The binder covers a largely helical surface of a nucleotidyltransferase from Cyanobacteriota, where exposed nonpolar side chains lie among charged ones, and it extends onto the adjoining loops. It is an antibody Fv, and its residues are numbered sequentially along each chain shown. All structures and effects on binding described here are computed, and none has been tested by experiment.

Target sequence: MLRDIESLIDIERASARILRFSRDIEQTELVTNDEKLAAILYQITIIGEATKRLSMEFRQQHPEIPWRSLAGMRDIIVHEYDQVDLDIVWDVIKYEIPQLLRQIEPLLMDSNPNESH

Starting design: VH: QVQLVESGGGVVRPGRSLRLSCAASGFTLSRYRMNWVRQAPGKGLEWVAYIFIRYDIQYYRDSVKGRFTISRDDSKNTLYLQMNSLRTEDTAVYYCARADYLRNSSGRASLRMGVWGLGTTVTVSS VL: DIVMTQSPLSLSVTPGEPASISCRSSQSLGLIFFPGSVDWYLQKPGHSPQLLIYLNSTRFSGVPDRFSGSGSGTEYTLKISRVEAEDVGVYYCMQDQRGPFTFGQGTKLEIK

In silico complex, binder last:
Amino acid sequence: MLRDIESLIDIERASARILRFSRDIEQTELVTNDEKLAAILYQITIIGEATKRLSMEFRQQHPEIPWRSLAGMRDIIVHEYDQVDLDIVWDVIKYEIPQLLRQIEPLLMDSNPNESH
Amino acid sequence: QVQLVESGGGVVRPGRSLRLSCAASGFTLSRYRMNWVRQAPGKGLEWVAYIFIRYDIQYYRDSVKGRFTISRDDSKNTLYLQMNSLRTEDTAVYYCARADYLRNSSGRASLRMGVWGLGTTVTVSS
Amino acid sequence: DIVMTQSPLSLSVTPGEPASISCRSSQSLGLIFFPGSVDWYLQKPGHSPQLLIYLNSTRFSGVPDRFSGSGSGTEYTLKISRVEAEDVGVYYCMQDQRGPFTFGQGTKLEIK
Repeated sequence: MLRDIESLIDIERASARILRFSRDIEQTELVTNDEKLAAILYQITIIGEATKRLSMEFRQQHPEIPWRSLAGMRDIIVHEYDQVDLDIVWDVIKYEIPQLLRQIEPLLMDSNPNESH
Repeated sequence: QVQLVESGGGVVRPGRSLRLSCAASGFTLSRYRMNWVRQAPGKGLEWVAYIFIRYDIQYYRDSVKGRFTISRDDSKNTLYLQMNSLRTEDTAVYYCARADYLRNSSGRASLRMGVWGLGTTVTVSS
Repeated sequence: DIVMTQSPLSLSVTPGEPASISCRSSQSLGLIFFPGSVDWYLQKPGHSPQLLIYLNSTRFSGVPDRFSGSGSGTEYTLKISRVEAEDVGVYYCMQDQRGPFTFGQGTKLEIK
């Protein structure tokens, strides 16, 4: 339970960093800005590693989150010949990470004292 | 009981500013993702902005980006929308909405706008 | 931005009869990792919007079981099995999968 919370915090933090690094960029910048791309890809790796640390029980309790895909996200992005698929990276930045962060945030609030009443 | 009450609407000329407030009661506002949604007279709903709980991350619809700022004051349990450089197209009733953590029967969970305020009217005209 | 197109825009229904409202998105709401979903809201005359259905098909607390939702991809549907007088208002679909959040233009439901 505590280790699952720590792993969720790592996922949340890495997700927020990706959004900050990609603020106000265009898709073409991924082609020309090696430093920004490398920073984003590193955070994607952190998400994958933190996901692998989650307990099976925790992952089964939250089927709305694609844990297997998150754990293997680097493999989805890096295809044959170790080439990065920049269109997939862009979709991850623009749509997947914001959705992931929206889904993770309430799970961290559930670890706090109940305030719904 | 859980309640959201908006205020700060009014009639202003284009180019002026207004700050809307959304006072929360019955819950701690800083523990929830909060939204602004607007509705022009006789028109449908239009999402404006939301603010994340744990990080200084805000999202805006493109037409208000750079002009509007969503923020909150935890000591007053109040959400704000600072609206600068107002245009006639910004004329609307403005609602604040709390994203509720909703779980279905299979145990899947998501944040959805389950609690809405009563709205405050902003009119931008010359 | 994702355009959500509702059909019909206006609906006049005899009490006790069914109603169906469709919502089409300008592109698939499904992401690489997340399935697409739509929420449905009702705005009764003179009131704030209220959540009816979330995650395509799950009824919000207090929503009668005559309301049901379905859909995937670009096509989503809200059904009312037997319309009652209190169902009058404007129905909106909404997506939050592909930012920014967008609503359909609304479907006004009236009683004949």

Each design is compared with the baseline, the best sequence up to that point. The first changes light-chain glycine 99 to phenylalanine in CDR-L3, where the glycine only grazes target Tyr95. The interaction is predicted to gain strength over the starting design, and this variant becomes the baseline. The new ring rests on target Pro98, probably covering nonpolar surface that glycine cannot reach. Elsewhere, heavy-chain Asp56 gains a backbone hydrogen bond to target Arg23, and heavy-chain Lys65 loses its salt bridge with target Asp24.

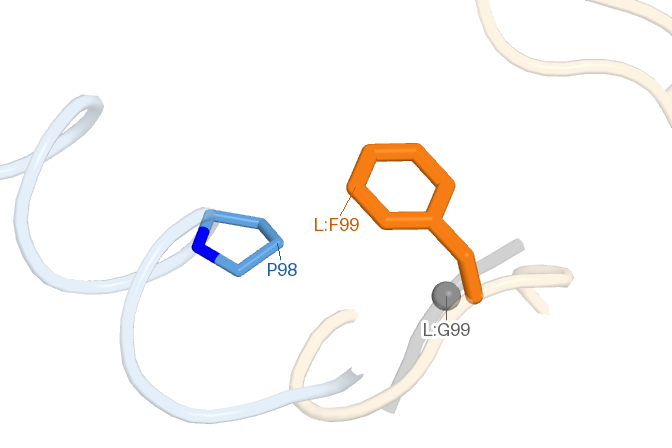
Light-chain glycine 99 (gray) to phenylalanine (orange), with target Pro98 (blue). Only one of the repeated predictions is pictured each time, with dashes for its possible hydrogen bonds; the description keeps to bonds found in a majority of the models.

The next design changes heavy-chain arginine 103 to leucine in CDR-H3, where the arginine makes marginal contact with target Leu107. The change decreases the binder's predicted affinity and is set aside. Leucine lies against target Pro106, while light-chain Asp96 loses its packing against target Arg102. That loss, or the removal of a positive charge from a loop near acidic target residues, may outweigh the added nonpolar contact.

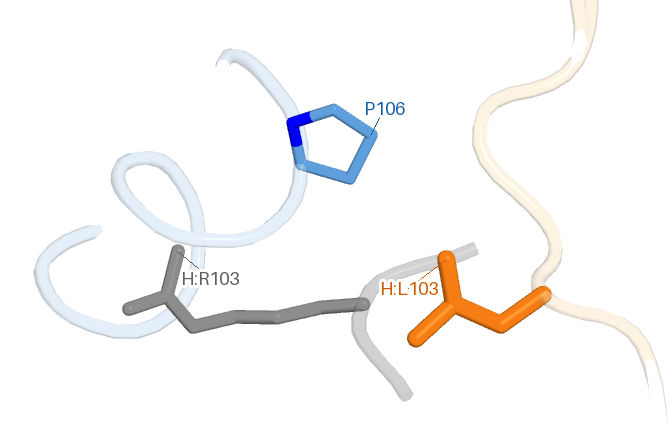
Heavy-chain arginine 103 to leucine beside target Pro106, with the earlier binder superimposed on the new pose.

Also in CDR-H3, heavy-chain arginine 108 to histidine replaces a side chain that leans on target Glu64. The variant's computed affinity is maintained, and the baseline stands. Histidine meets the same glutamate, and heavy-chain Leu111 gains contact with target Arg102. A full positive charge appears unnecessary for this contact.

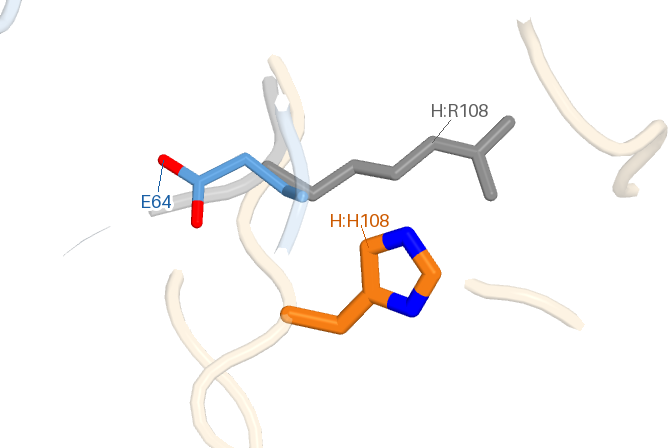
Heavy-chain arginine 108 to histidine beside target Glu64, with the earlier binder superimposed on the new pose.

Light-chain aspartate 96 to phenylalanine alters a CDR-L3 residue that engages target Arg102 through packing, a salt bridge and a backbone hydrogen bond. When this change is modeled, the complex is destabilized, so the aspartate stays. Phenylalanine preserves only the backbone bond, and heavy-chain Ala109 replaces heavy-chain Arg108 against target Glu64. The likely cost is the lost charge pairing, which a neutral ring cannot supply.

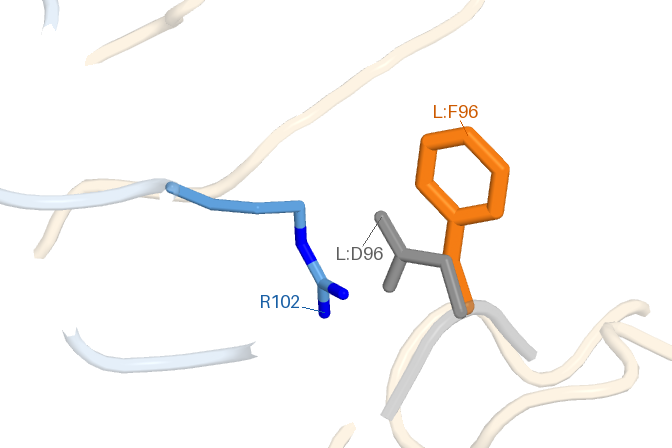
Light-chain aspartate 96 to phenylalanine, with target Arg102.

In CDR-L1, light-chain phenylalanine 33 to leucine replaces a ring that contacts target Pro66, Ser69, Met73, Ile76 and Glu96. The modeled interaction keeps the strength of the baseline, which remains in place. Leucine gives up target Met73 and Ile76 but reaches Leu70, and it retains the other contacts and a backbone hydrogen bond to target Glu96. This largely nonpolar patch seems to accept either an aromatic or an aliphatic side chain.

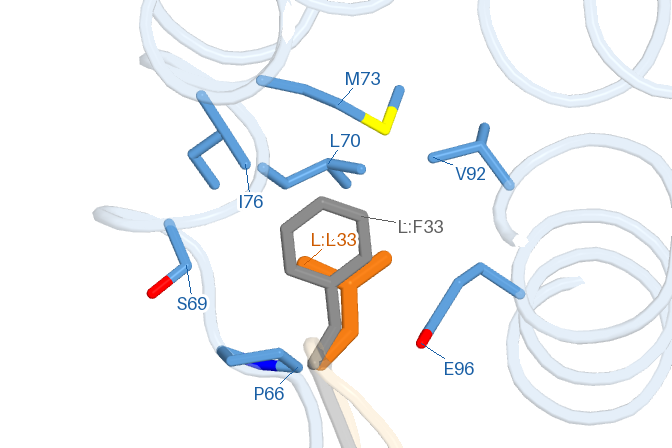
Light-chain phenylalanine 33 to leucine, with target Pro66, Ser69, Leu70, Met73, Ile76 and Glu96.

In the same loop, light-chain leucine 31 to tyrosine alters a residue nestled against target Tyr95, Glu96 and Gln99. The change lowers the predicted affinity and is not kept. Of those partners, the new tyrosine retains only Glu96. Its longer, flat side chain probably fits this stretch of helix less closely than branched leucine does.

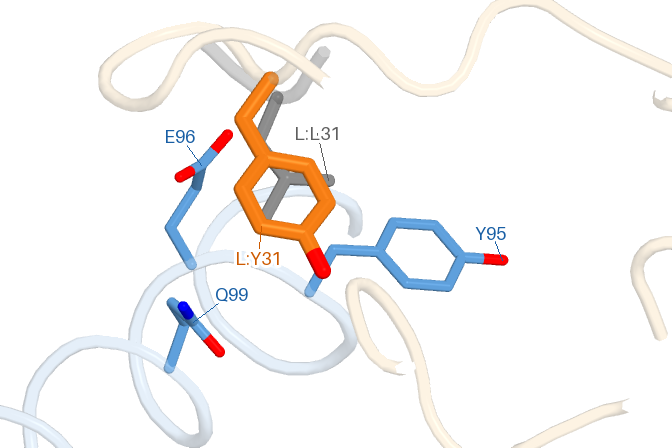
Light-chain leucine 31 to tyrosine, with target Tyr95, Glu96 and Gln99.

In CDR-H2, heavy-chain phenylalanine 52 to leucine replaces a ring lying across target Leu101, Arg102 and Glu105. The variant's affinity is expected to stay about level, and the baseline keeps phenylalanine. Leucine holds target Leu101 and Glu105 but no longer reaches Arg102. Heavy-chain Arg54 gains packing against target Glu105 and Leu108, while heavy-chain Asp56 loses its bond to target Arg23. These gains and losses may roughly cancel.

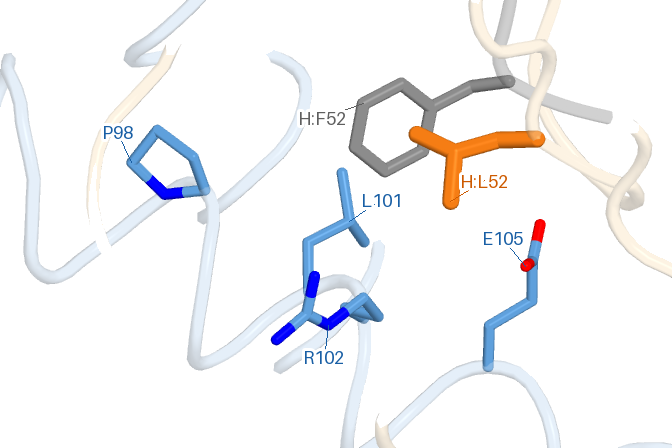
Heavy-chain phenylalanine 52 to leucine, with target Pro98, Leu101, Arg102 and Glu105.

Heavy-chain valine 115 to serine alters a CDR-H3 residue with no persistent target contact. The modeled complex is about as stable as before, and the change is not carried forward. Serine also makes no lasting contact, which probably accounts for the tolerance. Elsewhere, light-chain Asp96 gains a backbone hydrogen bond to target Gln99, and heavy-chain Phe52 loses contact with target Glu105.

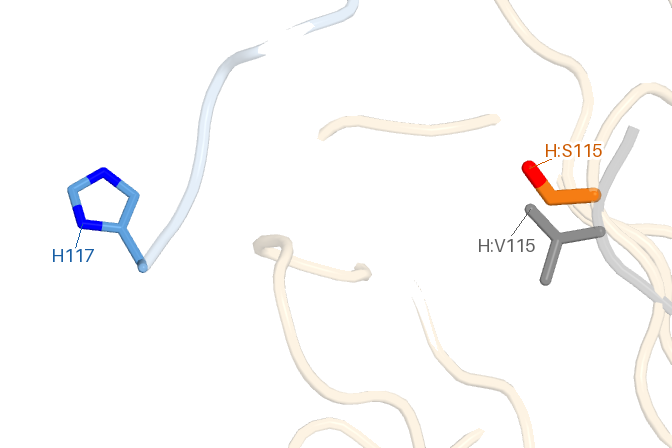
Heavy-chain valine 115 to serine, with target His117.

Heavy-chain tyrosine 55 to valine shortens a CDR-H2 side chain that hydrogen-bonds to target Glu12 and rests against both Glu12 and Ala16. The interaction is predicted to gain strength, and this design becomes the baseline. Valine keeps the packing without the hydrogen bond. Neighboring heavy-chain Arg54 gains contact with target Glu105 and Leu108, while heavy-chain Asp56 loses its bond to target Arg23. A compact side chain may let the loop sit more comfortably, although the same shifts bring no net benefit with leucine at heavy-chain position 52, so they do not fully explain the gain.

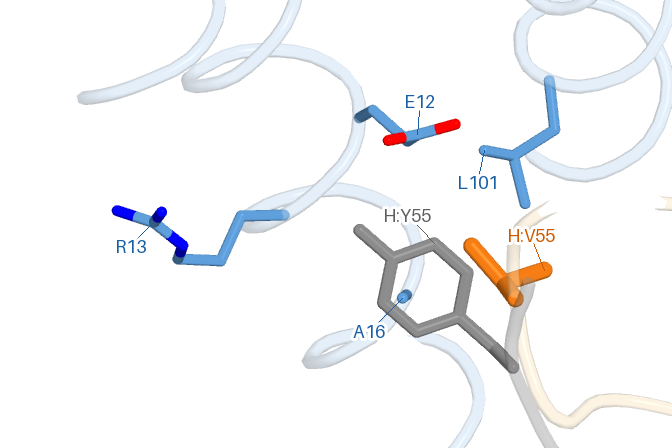
Heavy-chain tyrosine 55 to valine, with target Glu12, Arg13, Ala16 and Leu101.

Another design changes heavy-chain arginine 103 to lysine. In the current baseline, this arginine only brushes target His62 and Asn114. The change does not appreciably alter the predicted affinity, and arginine is retained. Lysine makes a glancing contact with target Glu64. Taken with the leucine variant, this suggests that the position favors a flexible, positively charged side chain over a nonpolar one.

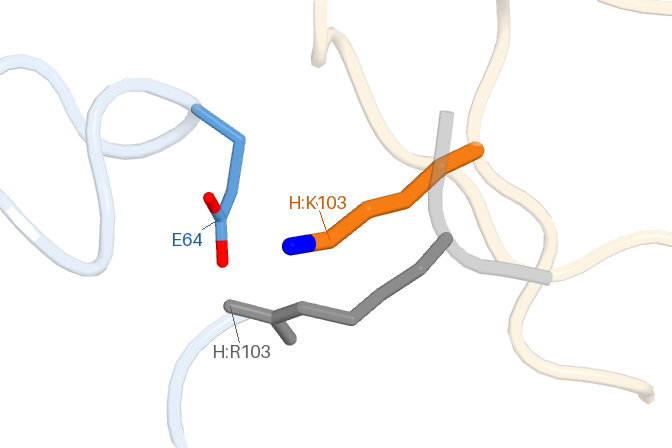
Heavy-chain arginine 103 to lysine beside target Glu64, with the earlier binder superimposed on the new pose.

In CDR-L1, light-chain phenylalanine 34 to methionine replaces a ring seated among target Pro66, Gln99, Leu100 and Gln103. The variant's computed affinity decreases, and the baseline is unchanged. Methionine keeps only the contact with target Pro66, although heavy-chain Val55 gains one with target Leu101. The broad, rigid ring probably spans the target's loop and helix in a way that a slender, flexible chain cannot.

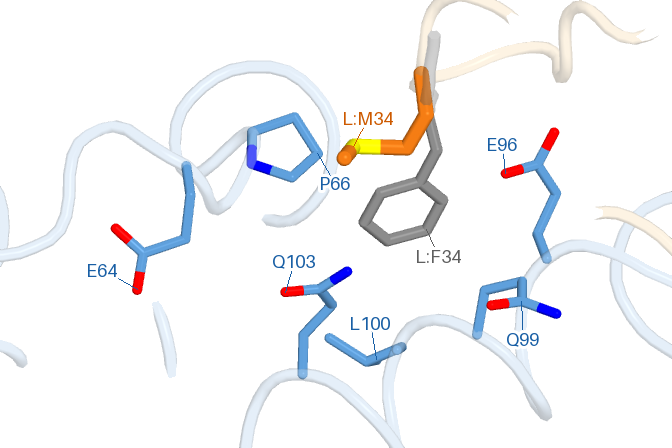
Light-chain phenylalanine 34 to methionine, with target Pro66, Gln99, Leu100 and Gln103.

Heavy-chain serine 106 to tyrosine enlarges a CDR-H3 residue that just reaches target Glu64. When this change is modeled, the stability of the complex is essentially unaffected, and serine stays. Tyrosine merely skims target Pro63, so its added surface apparently finds little to cover.

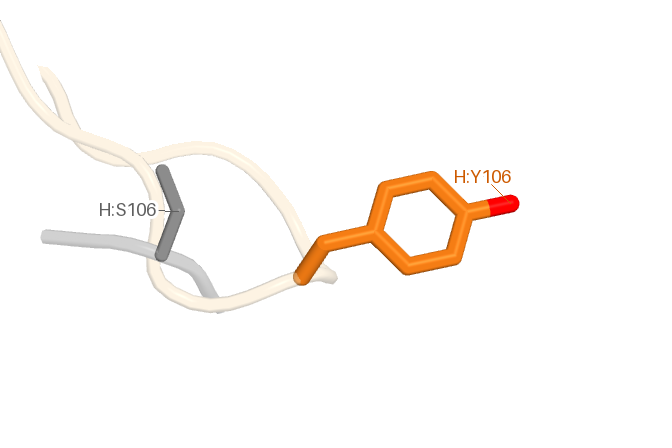
Heavy-chain serine 106 to tyrosine, with the earlier binder superimposed on the new pose and no target residue near enough to draw.

In CDR-H1, heavy-chain arginine 33 to alanine truncates a side chain that contacts target Glu105 and hydrogen-bonds to the backbone of target Arg102, close to that residue's positive charge. The predicted interaction gains strength over the baseline, and the change is carried forward. Alanine has no lasting target contact of its own. However, heavy-chain Ile53 now meets target Pro106, and heavy-chain Val55 gains contact with target Leu101 and a backbone hydrogen bond to target Glu105, while light-chain Phe34 loses target Gln103. Relief of repulsion between the arginines, perhaps with closer seating of CDR-H2, is the likely benefit.

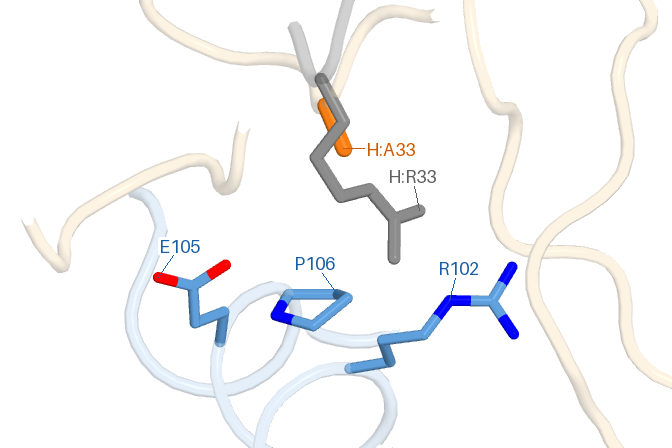
Heavy-chain arginine 33 to alanine, with target Arg102, Glu105 and Pro106.

Heavy-chain tyrosine 101 to valine alters a CDR-H3 residue that hydrogen-bonds to target Glu64 and lies against Glu64, Pro106, Leu107 and Pro113. The change leaves the expected affinity about the same and is not adopted. Valine retains only target Pro106, and heavy-chain Arg112 comes near the like charge of target Arg102. The contacts do not explain why these losses are tolerated.

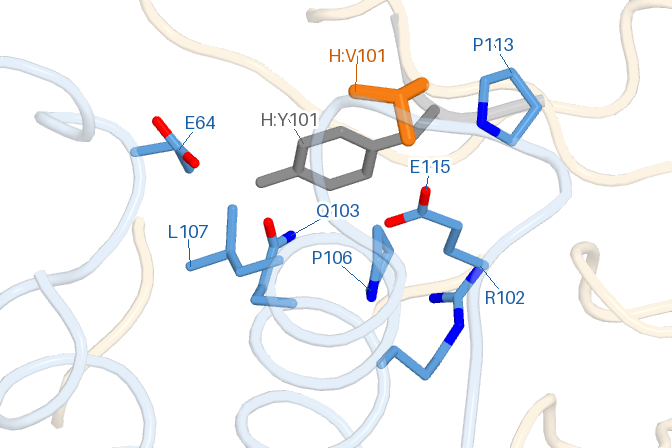
Heavy-chain tyrosine 101 to valine, with target Glu64, Pro106, Leu107 and Pro113.

Farther along that loop, heavy-chain leucine 111 to serine replaces a side chain resting on target Arg102 and Pro106. The variant's predicted affinity is maintained, and the baseline keeps leucine. Serine loses the packing but forms a backbone hydrogen bond to target Arg102, which heavy-chain Arg112 again approaches. The polar contact may compensate for the nonpolar ones.

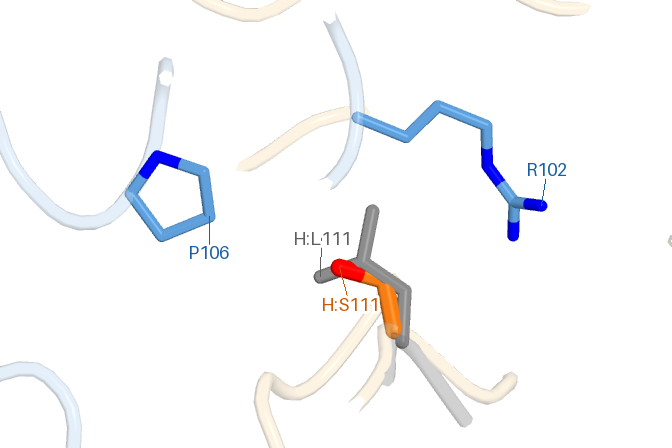
Heavy-chain leucine 111 to serine, with target Arg102 and Pro106.

Heavy-chain phenylalanine 52 to tyrosine adds a hydroxyl to the CDR-H2 ring that covers target Leu101, Arg102 and Glu105. The modeled complex has much the same stability, so the baseline stands. Tyrosine preserves those contacts and hydrogen-bonds to the backbone of target Pro98. The new bond may only repay the cost of taking the hydroxyl out of water.

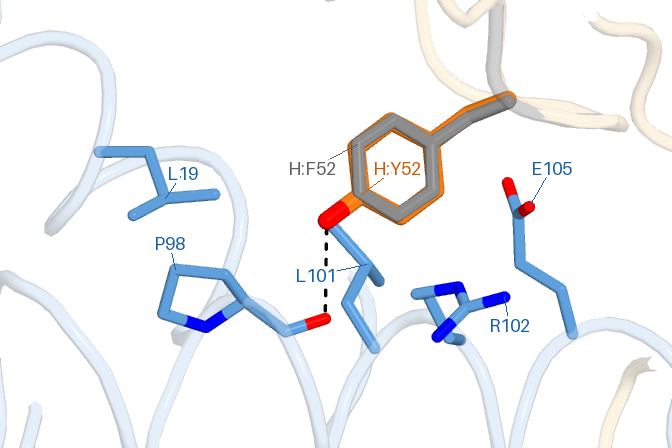
Heavy-chain phenylalanine 52 to tyrosine, with target Pro98, Leu101, Arg102 and Glu105.

The best design overall combines light-chain glycine 99 to phenylalanine, heavy-chain tyrosine 55 to valine and heavy-chain arginine 33 to alanine. It is predicted to bind far better than the starting design, and its interface is modeled with confidence.

Final design: VH: QVQLVESGGGVVRPGRSLRLSCAASGFTLSRYAMNWVRQAPGKGLEWVAYIFIRVDIQYYRDSVKGRFTISRDDSKNTLYLQMNSLRTEDTAVYYCARADYLRNSSGRASLRMGVWGLGTTVTVSS VL: DIVMTQSPLSLSVTPGEPASISCRSSQSLGLIFFPGSVDWYLQKPGHSPQLLIYLNSTRFSGVPDRFSGSGSGTEYTLKISRVEAEDVGVYYCMQDQRFPFTFGQGTKLEIK

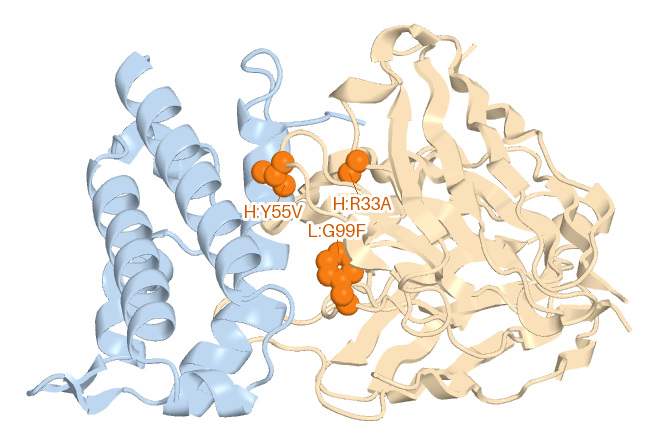
The final complex, with the target in pale blue, the binder in pale orange and the side chains that differ from the start as orange spheres.

The predictions favor a binder that closely covers the target helix from Tyr95 to Leu108 and accommodates the charge of target Arg102. On the light chain, this means aspartate at position 96 to pair with that arginine, phenylalanine at 99 over target Pro98, leucine at 31 against target Tyr95 and Gln99, and phenylalanine at 34 between target Pro66 and Leu100. Light-chain position 33 accepts phenylalanine or leucine. On the heavy chain, the preferences are a small neutral residue at 33, compact valine at 55, an aromatic residue or leucine at 52, and arginine or lysine at 103. Heavy-chain positions 101, 106, 108, 111 and 115 tolerate the alternatives examined without benefit.

The models disfavor arginine at heavy-chain position 33 beside target Arg102, loss of the light-chain salt bridge to that residue, and leucine at heavy-chain position 103. They also argue against tyrosine at light-chain position 31 and methionine at light-chain position 34, where a side chain appears to need a matching shape as well as nonpolar character.